Client: What surface of the target does the binder cover?

Consultant: On aphid late endosomal/lysosomal adaptor and MAPK and MTOR activator 5, this antibody Fv covers a largely hydrophobic patch of strands and helix, together with the neighboring loops. All structures and outcomes here come from computation, with nothing measured in the laboratory.

Client: I have the sequences, numbered sequentially along each chain. The target is: MEQSVLDEVSQLQSEHNVVGVLVSDNRGLCIFSSGGVKSDVSGHITFIANHISKLDTNEPYPTIVLKSDNKSCLIKGCENSCVSVLYENKQ

The starting design is: VH: EVQLVESGGGLVQPDGSLRLSCAVSGYSSSSFFEINWIRQTPGKGLEWVASVSNVGLKFYNPSVKGRITISRDGSKNTFYLQMNSLRAEDTAVYYCAKTSATGDKTSMDVWGQGTLVTVSS VL: DIQLTQSPSSLSASVGDRVTITCRASKSVSLNGDNFLNWYQQKPGRAPKLLIYAASNLQSGVPSRFSGSGSGTDFTLTISSLQPEDFATYYCQQTYSFPLTFGQGTKVEIK

Co-folded model of the target and the binder:
Amino acid sequence: MEQSVLDEVSQLQSEHNVVGVLVSDNRGLCIFSSGGVKSDVSGHITFIANHISKLDTNEPYPTIVLKSDNKSCLIKGCENSCVSVLYENKQ
Amino acid sequence: EVQLVESGGGLVQPDGSLRLSCAVSGYSSSSFFEINWIRQTPGKGLEWVASVSNVGLKFYNPSVKGRITISRDGSKNTFYLQMNSLRAEDTAVYYCAKTSATGDKTSMDVWGQGTLVTVSS
Amino acid sequence: DIQLTQSPSSLSASVGDRVTITCRASKSVSLNGDNFLNWYQQKPGRAPKLLIYAASNLQSGVPSRFSGSGSGTDFTLTISSLQPEDFATYYCQQTYSFPLTFGQGTKVEIK
């Protein structure tokens, strides 16, 4: 996994209460999960990341943030994997 | 059969450093693999310290972040806990433990025997 | 941080007794029917041993007199007929959010 992605996850932990983390391969298979997440969504997350990468071919791995009232989900792709981090919003 | 053995504990001066090792043997699967460090004192009970996953993600208890670093020897099944700026409250028995997931559920299913760290002047 | 509070902190019981230990979480540790709560047994001088994972699933090799139940914030470990080898300290643990946390423990002693 790329160091820049590892650093981004580390930064999130310093700023937020992390609920869960999910890592999928480029086929959407879950290769790691921890915390309050379910691995059966890894294919959906990979699908989202793959389609959003087409917005700008010069930026193939954008950071995607899905926000709800109480929680947010950061999705970050890299060459062979996709990381998702569920965290609680700051109040 | 997976077995974990901690080593590297001992007596250390305040503000000193110590590196703990967790040697993992008998490993036969790489699906979901995470090594945790947990410490235990009579006053605080069990406290989760840090974790590192098979994909390199690291997690730390806020109480120890900045002083303690978890790492893995990439060519071996050995995991390290580097402890710096040690304080009296870091005195504890330190365990390493392996998570194993059945589905989306994580538990610490295999533990080592523990290694004692004593911080005193 | 999710705090786990166990009740009682200690108890005395006889062989054959039914023992119930509760664990209350400061926030829900459940998601879509899955419970991120484990139970461990620890004997003096030994590492903790996993008994129950995901609130109610018996770990392989653990006797069937142990059972777990609950959801959300309230969880229970039950020993249906206490045996001599069950005198130990019992801990709950949540794995729903970081930092991972343990209850303060419940010591079960011979009366």

What does VH Phe59Trp do in the first trial?

Consultant: It is predicted to weaken binding. This CDR-H2 phenylalanine lies against target Gln13, Val21 and Phe32. Tryptophan keeps the first two and reaches Val9 and Val18, but leaves Phe32, while VH Val55 loses target Ile31. The larger ring may displace the loop.

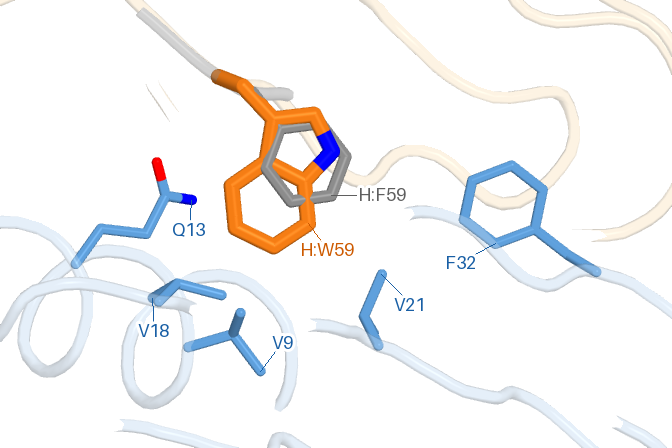
VH Phe59Trp near target Val9, Gln13, Val18, Val21 and Phe32, with the old side chain gray, the new orange and target residues blue. Here and below, any dashes link polar atoms that lie close in one sampled model; only those that persist from model to model count as bonds in the text.

Client: What about VH Phe32Met with VH Leu57His?

Consultant: The pair is computed to be strongly unfavorable, and no reliable complex emerges. VH Phe32 has no stable contact in the parent sequence, whereas Leu57 nestles among target Leu6, Val9 and Phe32. Polar histidine may suit that greasy site poorly, though the mutations cannot be separated.

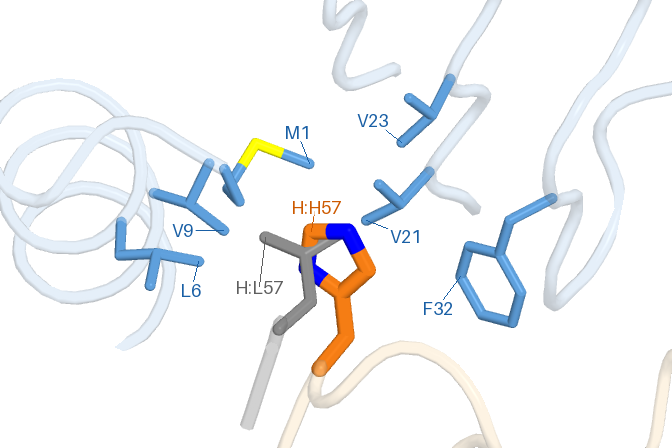
VH Leu57His near target Leu6, Val9, Val21, Val23 and Phe32.

Client: And VH Ser31Thr with VH Glu34His, both in CDR-H1?

Consultant: That variant is expected to be a weaker binder. Neither residue at VH 31 holds a contact, and histidine touches target Phe32 as glutamate does. Elsewhere, VH Asp104 loses target Lys38 and its hydrogen bond to the Ser39 backbone, so the effect may be indirect.

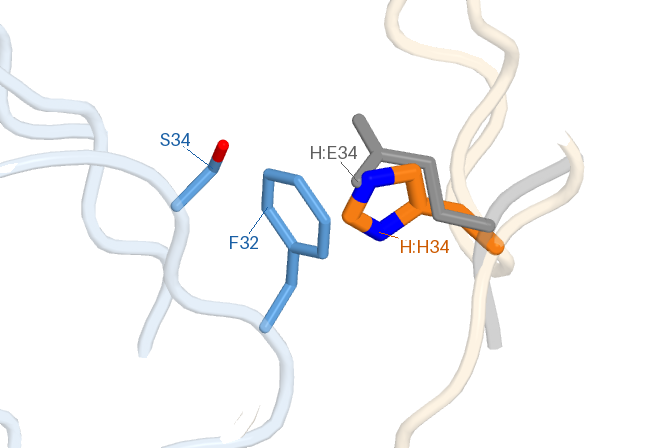
VH Glu34His beside target Phe32 and Ser34.

Client: How do VL Phe36Arg and VL Thr95Ile fare?

Consultant: Together they are predicted to weaken binding. Phe36, in CDR-L1, covers target Gly35 and Gly36, where the lack of side chains lets a flat ring approach closely. Arginine touches Gly36 and bonds to the Gly35 and Val37 backbone, but perhaps replaces the ring poorly. VL 95 only grazes the glycines either way, and VL Tyr96 loses its hydrogen bond to target Lys71.

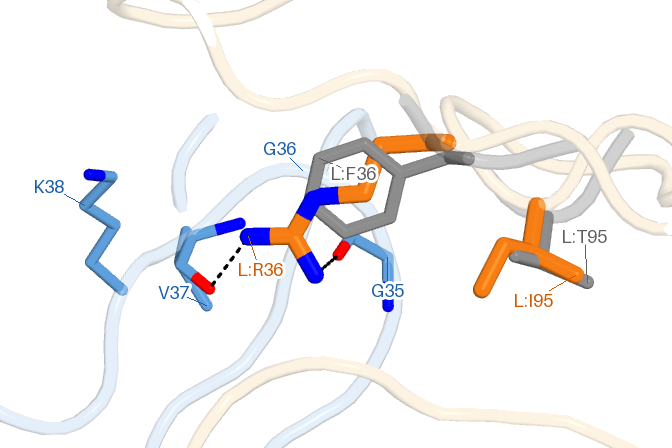
VL Phe36Arg and Thr95Ile near target Gly35, Gly36, Val37 and Lys38.

Client: What happens with VH Thr106Ser and VL Phe36Tyr?

Consultant: Predicted binding is essentially unchanged. Tyrosine still covers both glycines and adds a hydrogen bond to the target Val37 backbone. VH 106 shifts from brushing target Ser33 to brushing Ser34 and Gly35. VH Asp104 again loses its Lys38 and Ser39 backbone contacts, possibly offsetting any gain.

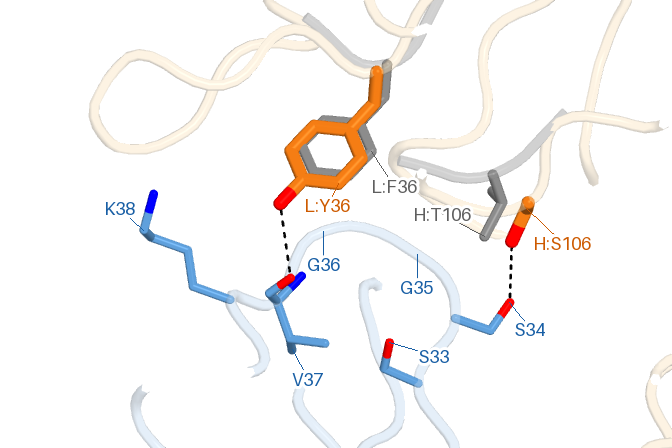
VL Phe36Tyr and VH Thr106Ser along target Ser33 to Lys38.

Client: And VH Asn54Leu with VL Asp34Gln?

Consultant: This combination is computed to be unfavorable. VL Asp34 forms a salt bridge with target Lys38, which the longer, neutral glutamine hardly reaches. In CDR-H2, leucine gives up asparagine's faint contact with target Ile31 and Phe32, and VH Val55 and Phe59 each lose a hydrophobic partner. Either mutation could be responsible.

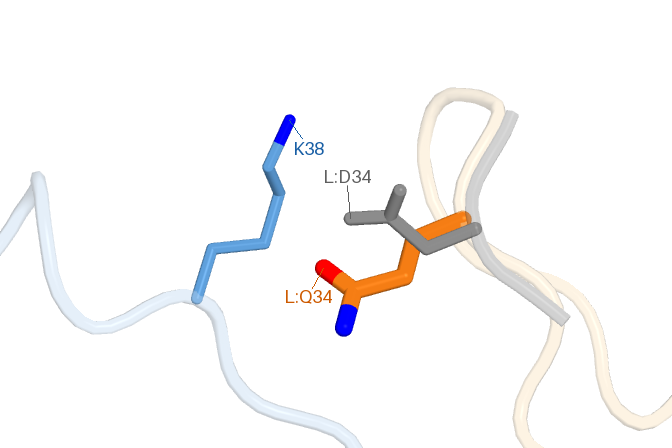
VL Asp34Gln beside target Lys38.

Client: What about VH Asn54Ser with VH Leu57Met?

Consultant: They are expected to bind about as well as the parent sequence. Serine makes no lasting contact, while methionine trades target Leu6, Val9 and Phe32 for Val21, Val23 and Val83. A flexible nonpolar chain apparently finds another fit in the same patch.

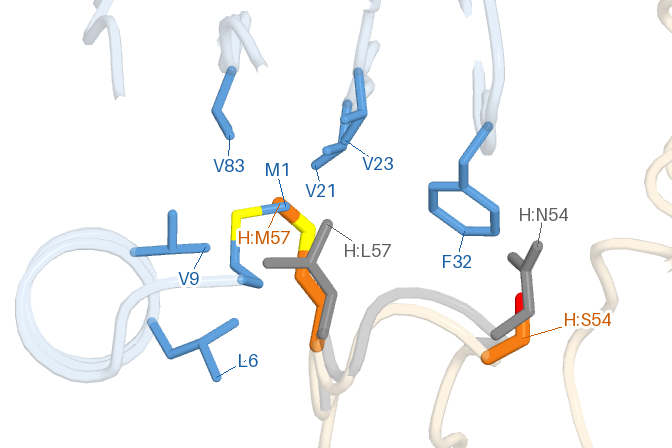
VH Leu57Met and Asn54Ser near target Leu6, Val9, Val21, Val23, Phe32 and Val83.

Client: What does VH Glu34Val do alone?

Consultant: It is predicted to weaken binding sharply. Valine still touches target Phe32, but VH Val55 loses that ring, and VH Asp104 loses target Lys38 and the Ser39 backbone. Since the histidine variant also suffers, glutamate's reach and charge may help position the loops, although the contacts do not explain so large a drop.

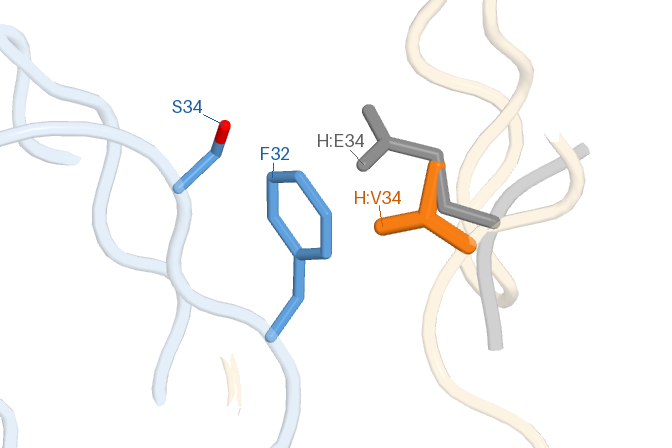
VH Glu34Val beside target Phe32 and Ser34.

Client: How about VH Ser53Leu with VL Lys27Asn?

Consultant: A much weaker binder is expected, with no trustworthy placement on the target. VH Ser53 sits against target Phe32, where leucine may be too bulky. Asparagine also lacks the charge that pairs VL Lys27 with target Glu88. This trial cannot distinguish those explanations.

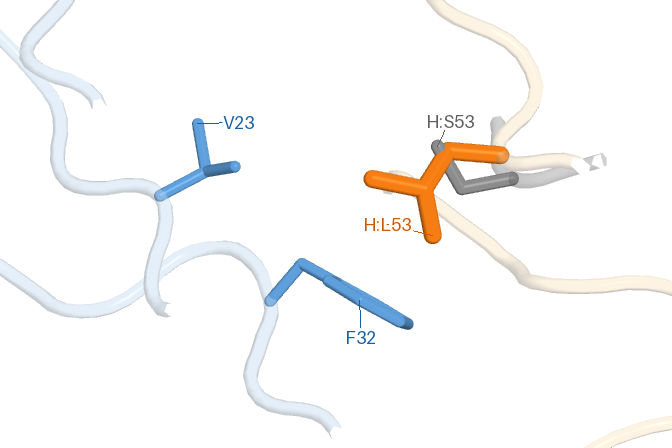
VH Ser53Leu near target Val23 and Phe32.

Client: And VL Leu31Ile with VL Phe36Gly?

Consultant: The computed effect is unfavorable. VL 31 moves from target Val37 to Gly36, and glycine at VL 36 leaves no ring to cover the target's glycines. Several VH contacts also disappear. The result fits a preference for an aromatic there, without isolating it.

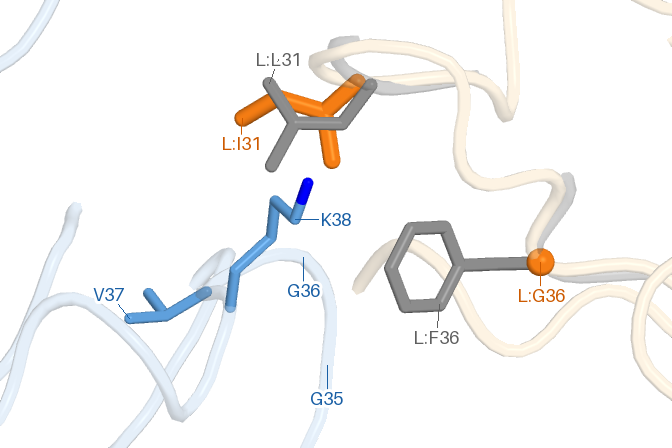
VL Leu31Ile and Phe36Gly near target Gly35, Gly36, Val37 and Lys38.

Client: What comes of VH Lys58Arg with VL Phe98Tyr?

Consultant: They are predicted to strengthen binding, and both enter the parent sequence. Arginine retains lysine's backbone hydrogen bond to target Gln13. In CDR-L3, tyrosine preserves the packing and backbone pairing with target Val18 and adds a hydrogen bond to Ser34. That hydroxyl is a plausible contributor, though untested alone, and the gain comes despite contacts lost by VH Asp104 and VL Tyr96.

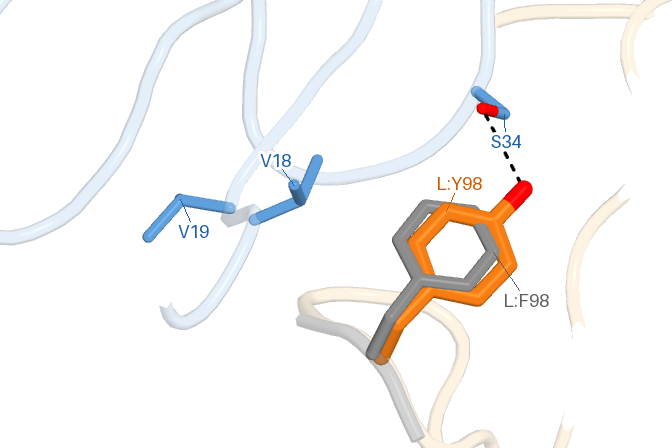
VL Phe98Tyr near target Val18, Val19 and Ser34.

Client: What about VH Ala101Gly with VH Lys105Tyr?

Consultant: This CDR-H3 pair is computed to be favorable and is carried forward. Neither original residue holds a contact, nor does the glycine, but tyrosine lies along target Lys38 and hydrogen-bonds to it. VH Asp104 regains target Lys38 and the Ser39 backbone, while VL Leu31 lets go. Removing a positive charge near Lys38 may help, as may glycine's flexibility.

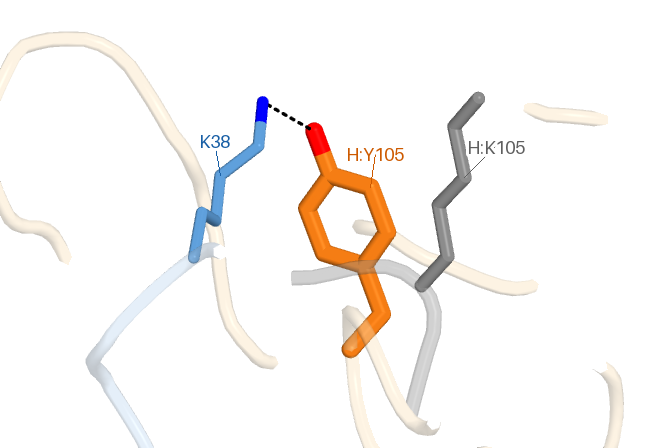
VH Lys105Tyr beside target Lys38, with the old binder laid onto the new pose.

Client: And VL Ser97Leu?

Consultant: It makes little predicted difference. This CDR-L3 serine skims target Val18 and Val19, while leucine rests against Asn17, Val19 and Glu88. VH Asn54 and Val55 lose contacts around target Ile31 and Phe32, perhaps cancelling the gain.

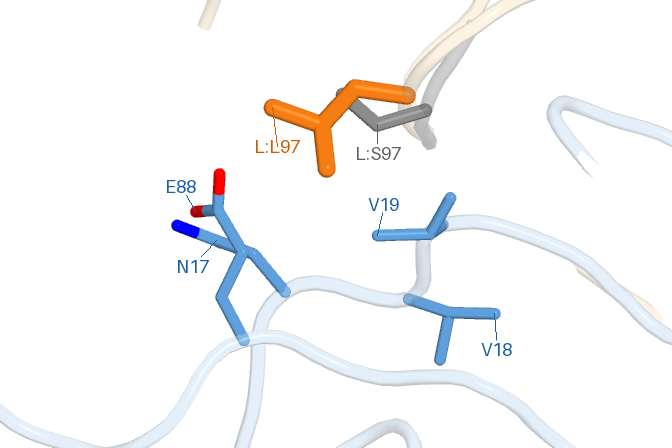
VL Ser97Leu near target Asn17, Val18, Val19 and Glu88.

Client: What does VL Ser97Phe do?

Consultant: It is expected to give a weaker binder. The ring meets target Asn17, Val18, Val19 and Glu88, more than serine does, so the contacts alone do not explain the result. A rigid aromatic may fit this partly polar spot less comfortably than leucine.

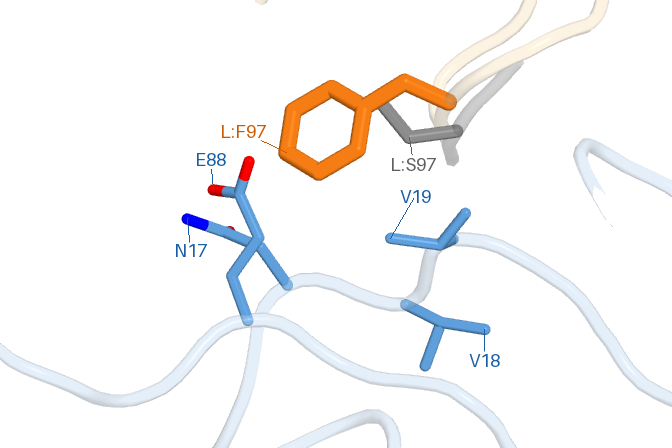
VL Ser97Phe near target Asn17, Val18, Val19 and Glu88.

Client: How does VL Leu100Phe fare?

Consultant: It is predicted to strengthen binding and joins the parent sequence. Leucine at this CDR-L3 position has no consistent contact, whereas phenylalanine reaches target Gly35, probably filling a gap over exposed backbone. VH Glu34 also gains a hydrogen bond to target Ser34, although VH Phe59 loses target Phe32.

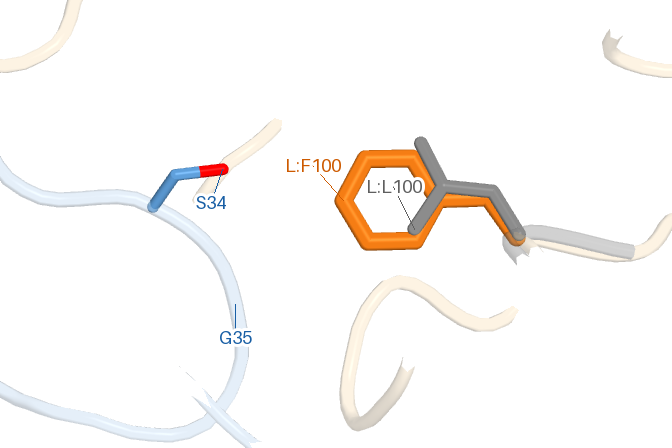
VL Leu100Phe beside target Ser34 and Gly35.

Client: And VL Asp34Asn?

Consultant: The computed effect is neutral. Asparagine stays against target Lys38 without the salt bridge, and VH Tyr105 loses its hydrogen bond to that lysine. The charge seems dispensable in this parent sequence. Staying in contact, which the glutamine scarcely manages, may matter more.

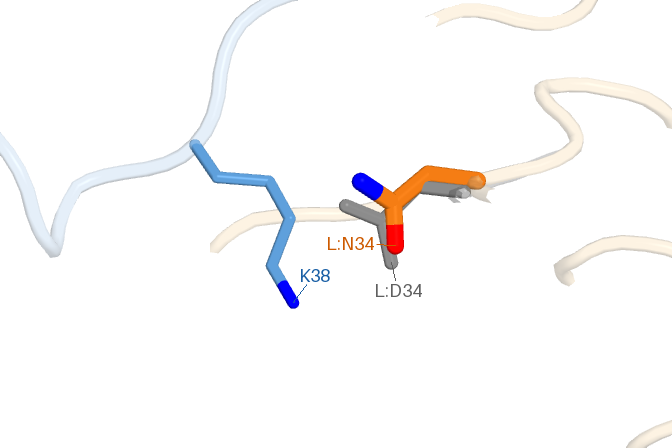
VL Asp34Asn beside target Lys38.

Client: What about VH Phe32Asn with VL Ser97Ile?

Consultant: Expected binding stays about level, so neither is kept. VH Phe32 now touches target Ile31, and asparagine maintains that contact while bonding to its backbone. Isoleucine extends serine's contact with target Val19 to Asn17 and Glu88, much as leucine does.

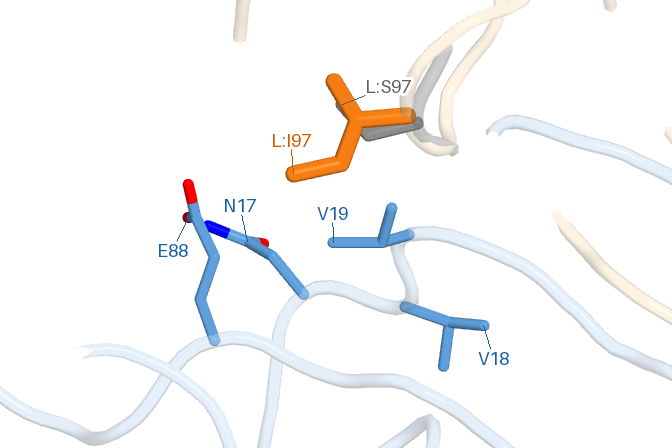
VL Ser97Ile near target Asn17, Val18, Val19 and Glu88.

Client: Which design is best overall?

Consultant: The one carrying VH Lys58Arg, Ala101Gly and Lys105Tyr with VL Phe98Tyr and Leu100Phe. It is expected to be a much stronger binder than the starting design, and its interface is modelled with confidence. Its sequence is: VH: EVQLVESGGGLVQPDGSLRLSCAVSGYSSSSFFEINWIRQTPGKGLEWVASVSNVGLRFYNPSVKGRITISRDGSKNTFYLQMNSLRAEDTAVYYCAKTSGTGDYTSMDVWGQGTLVTVSS VL: DIQLTQSPSSLSASVGDRVTITCRASKSVSLNGDNFLNWYQQKPGRAPKLLIYAASNLQSGVPSRFSGSGSGTDFTLTISSLQPEDFATYYCQQTYSYPFTFGQGTKVEIK

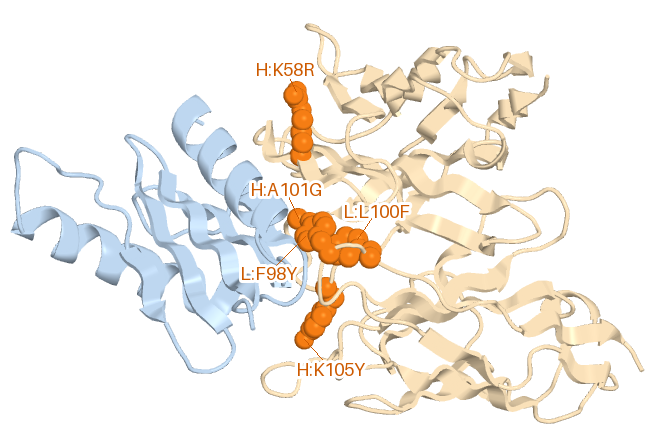
The whole final complex, with the target pale blue, the binder pale orange and side chains that differ from the start as orange spheres.

Client: So what does this target want from a binder?

Consultant: The predictions favor nonpolar side chains over target Leu6, Val9, Val21 and Phe32, supplied by VH Val55, leucine or methionine at VH 57, and Phe59, with VH Glu34 and a small Ser53 alongside. Along target Ser34 to Lys38 they favor aromatics: phenylalanine or tyrosine at VL 36, phenylalanine at VL 100, and tyrosines at VL 96, VL 98 and VH 105 that add hydrogen bonds. The polar contacts to preserve are VH Asp104 with target Ser39, aspartate or asparagine at VL 34 with Lys38, and VL Lys27 with Glu88.

The clearest things to avoid are valine at VH 34, tryptophan at VH 59 and phenylalanine at VL 97. Less certainly, because they come from paired mutations, the predictions argue against histidine at VH 34 or 57, bulk at VH 53, glutamine at VL 34, and losing the ring at VL 36 or the charge at VL 27.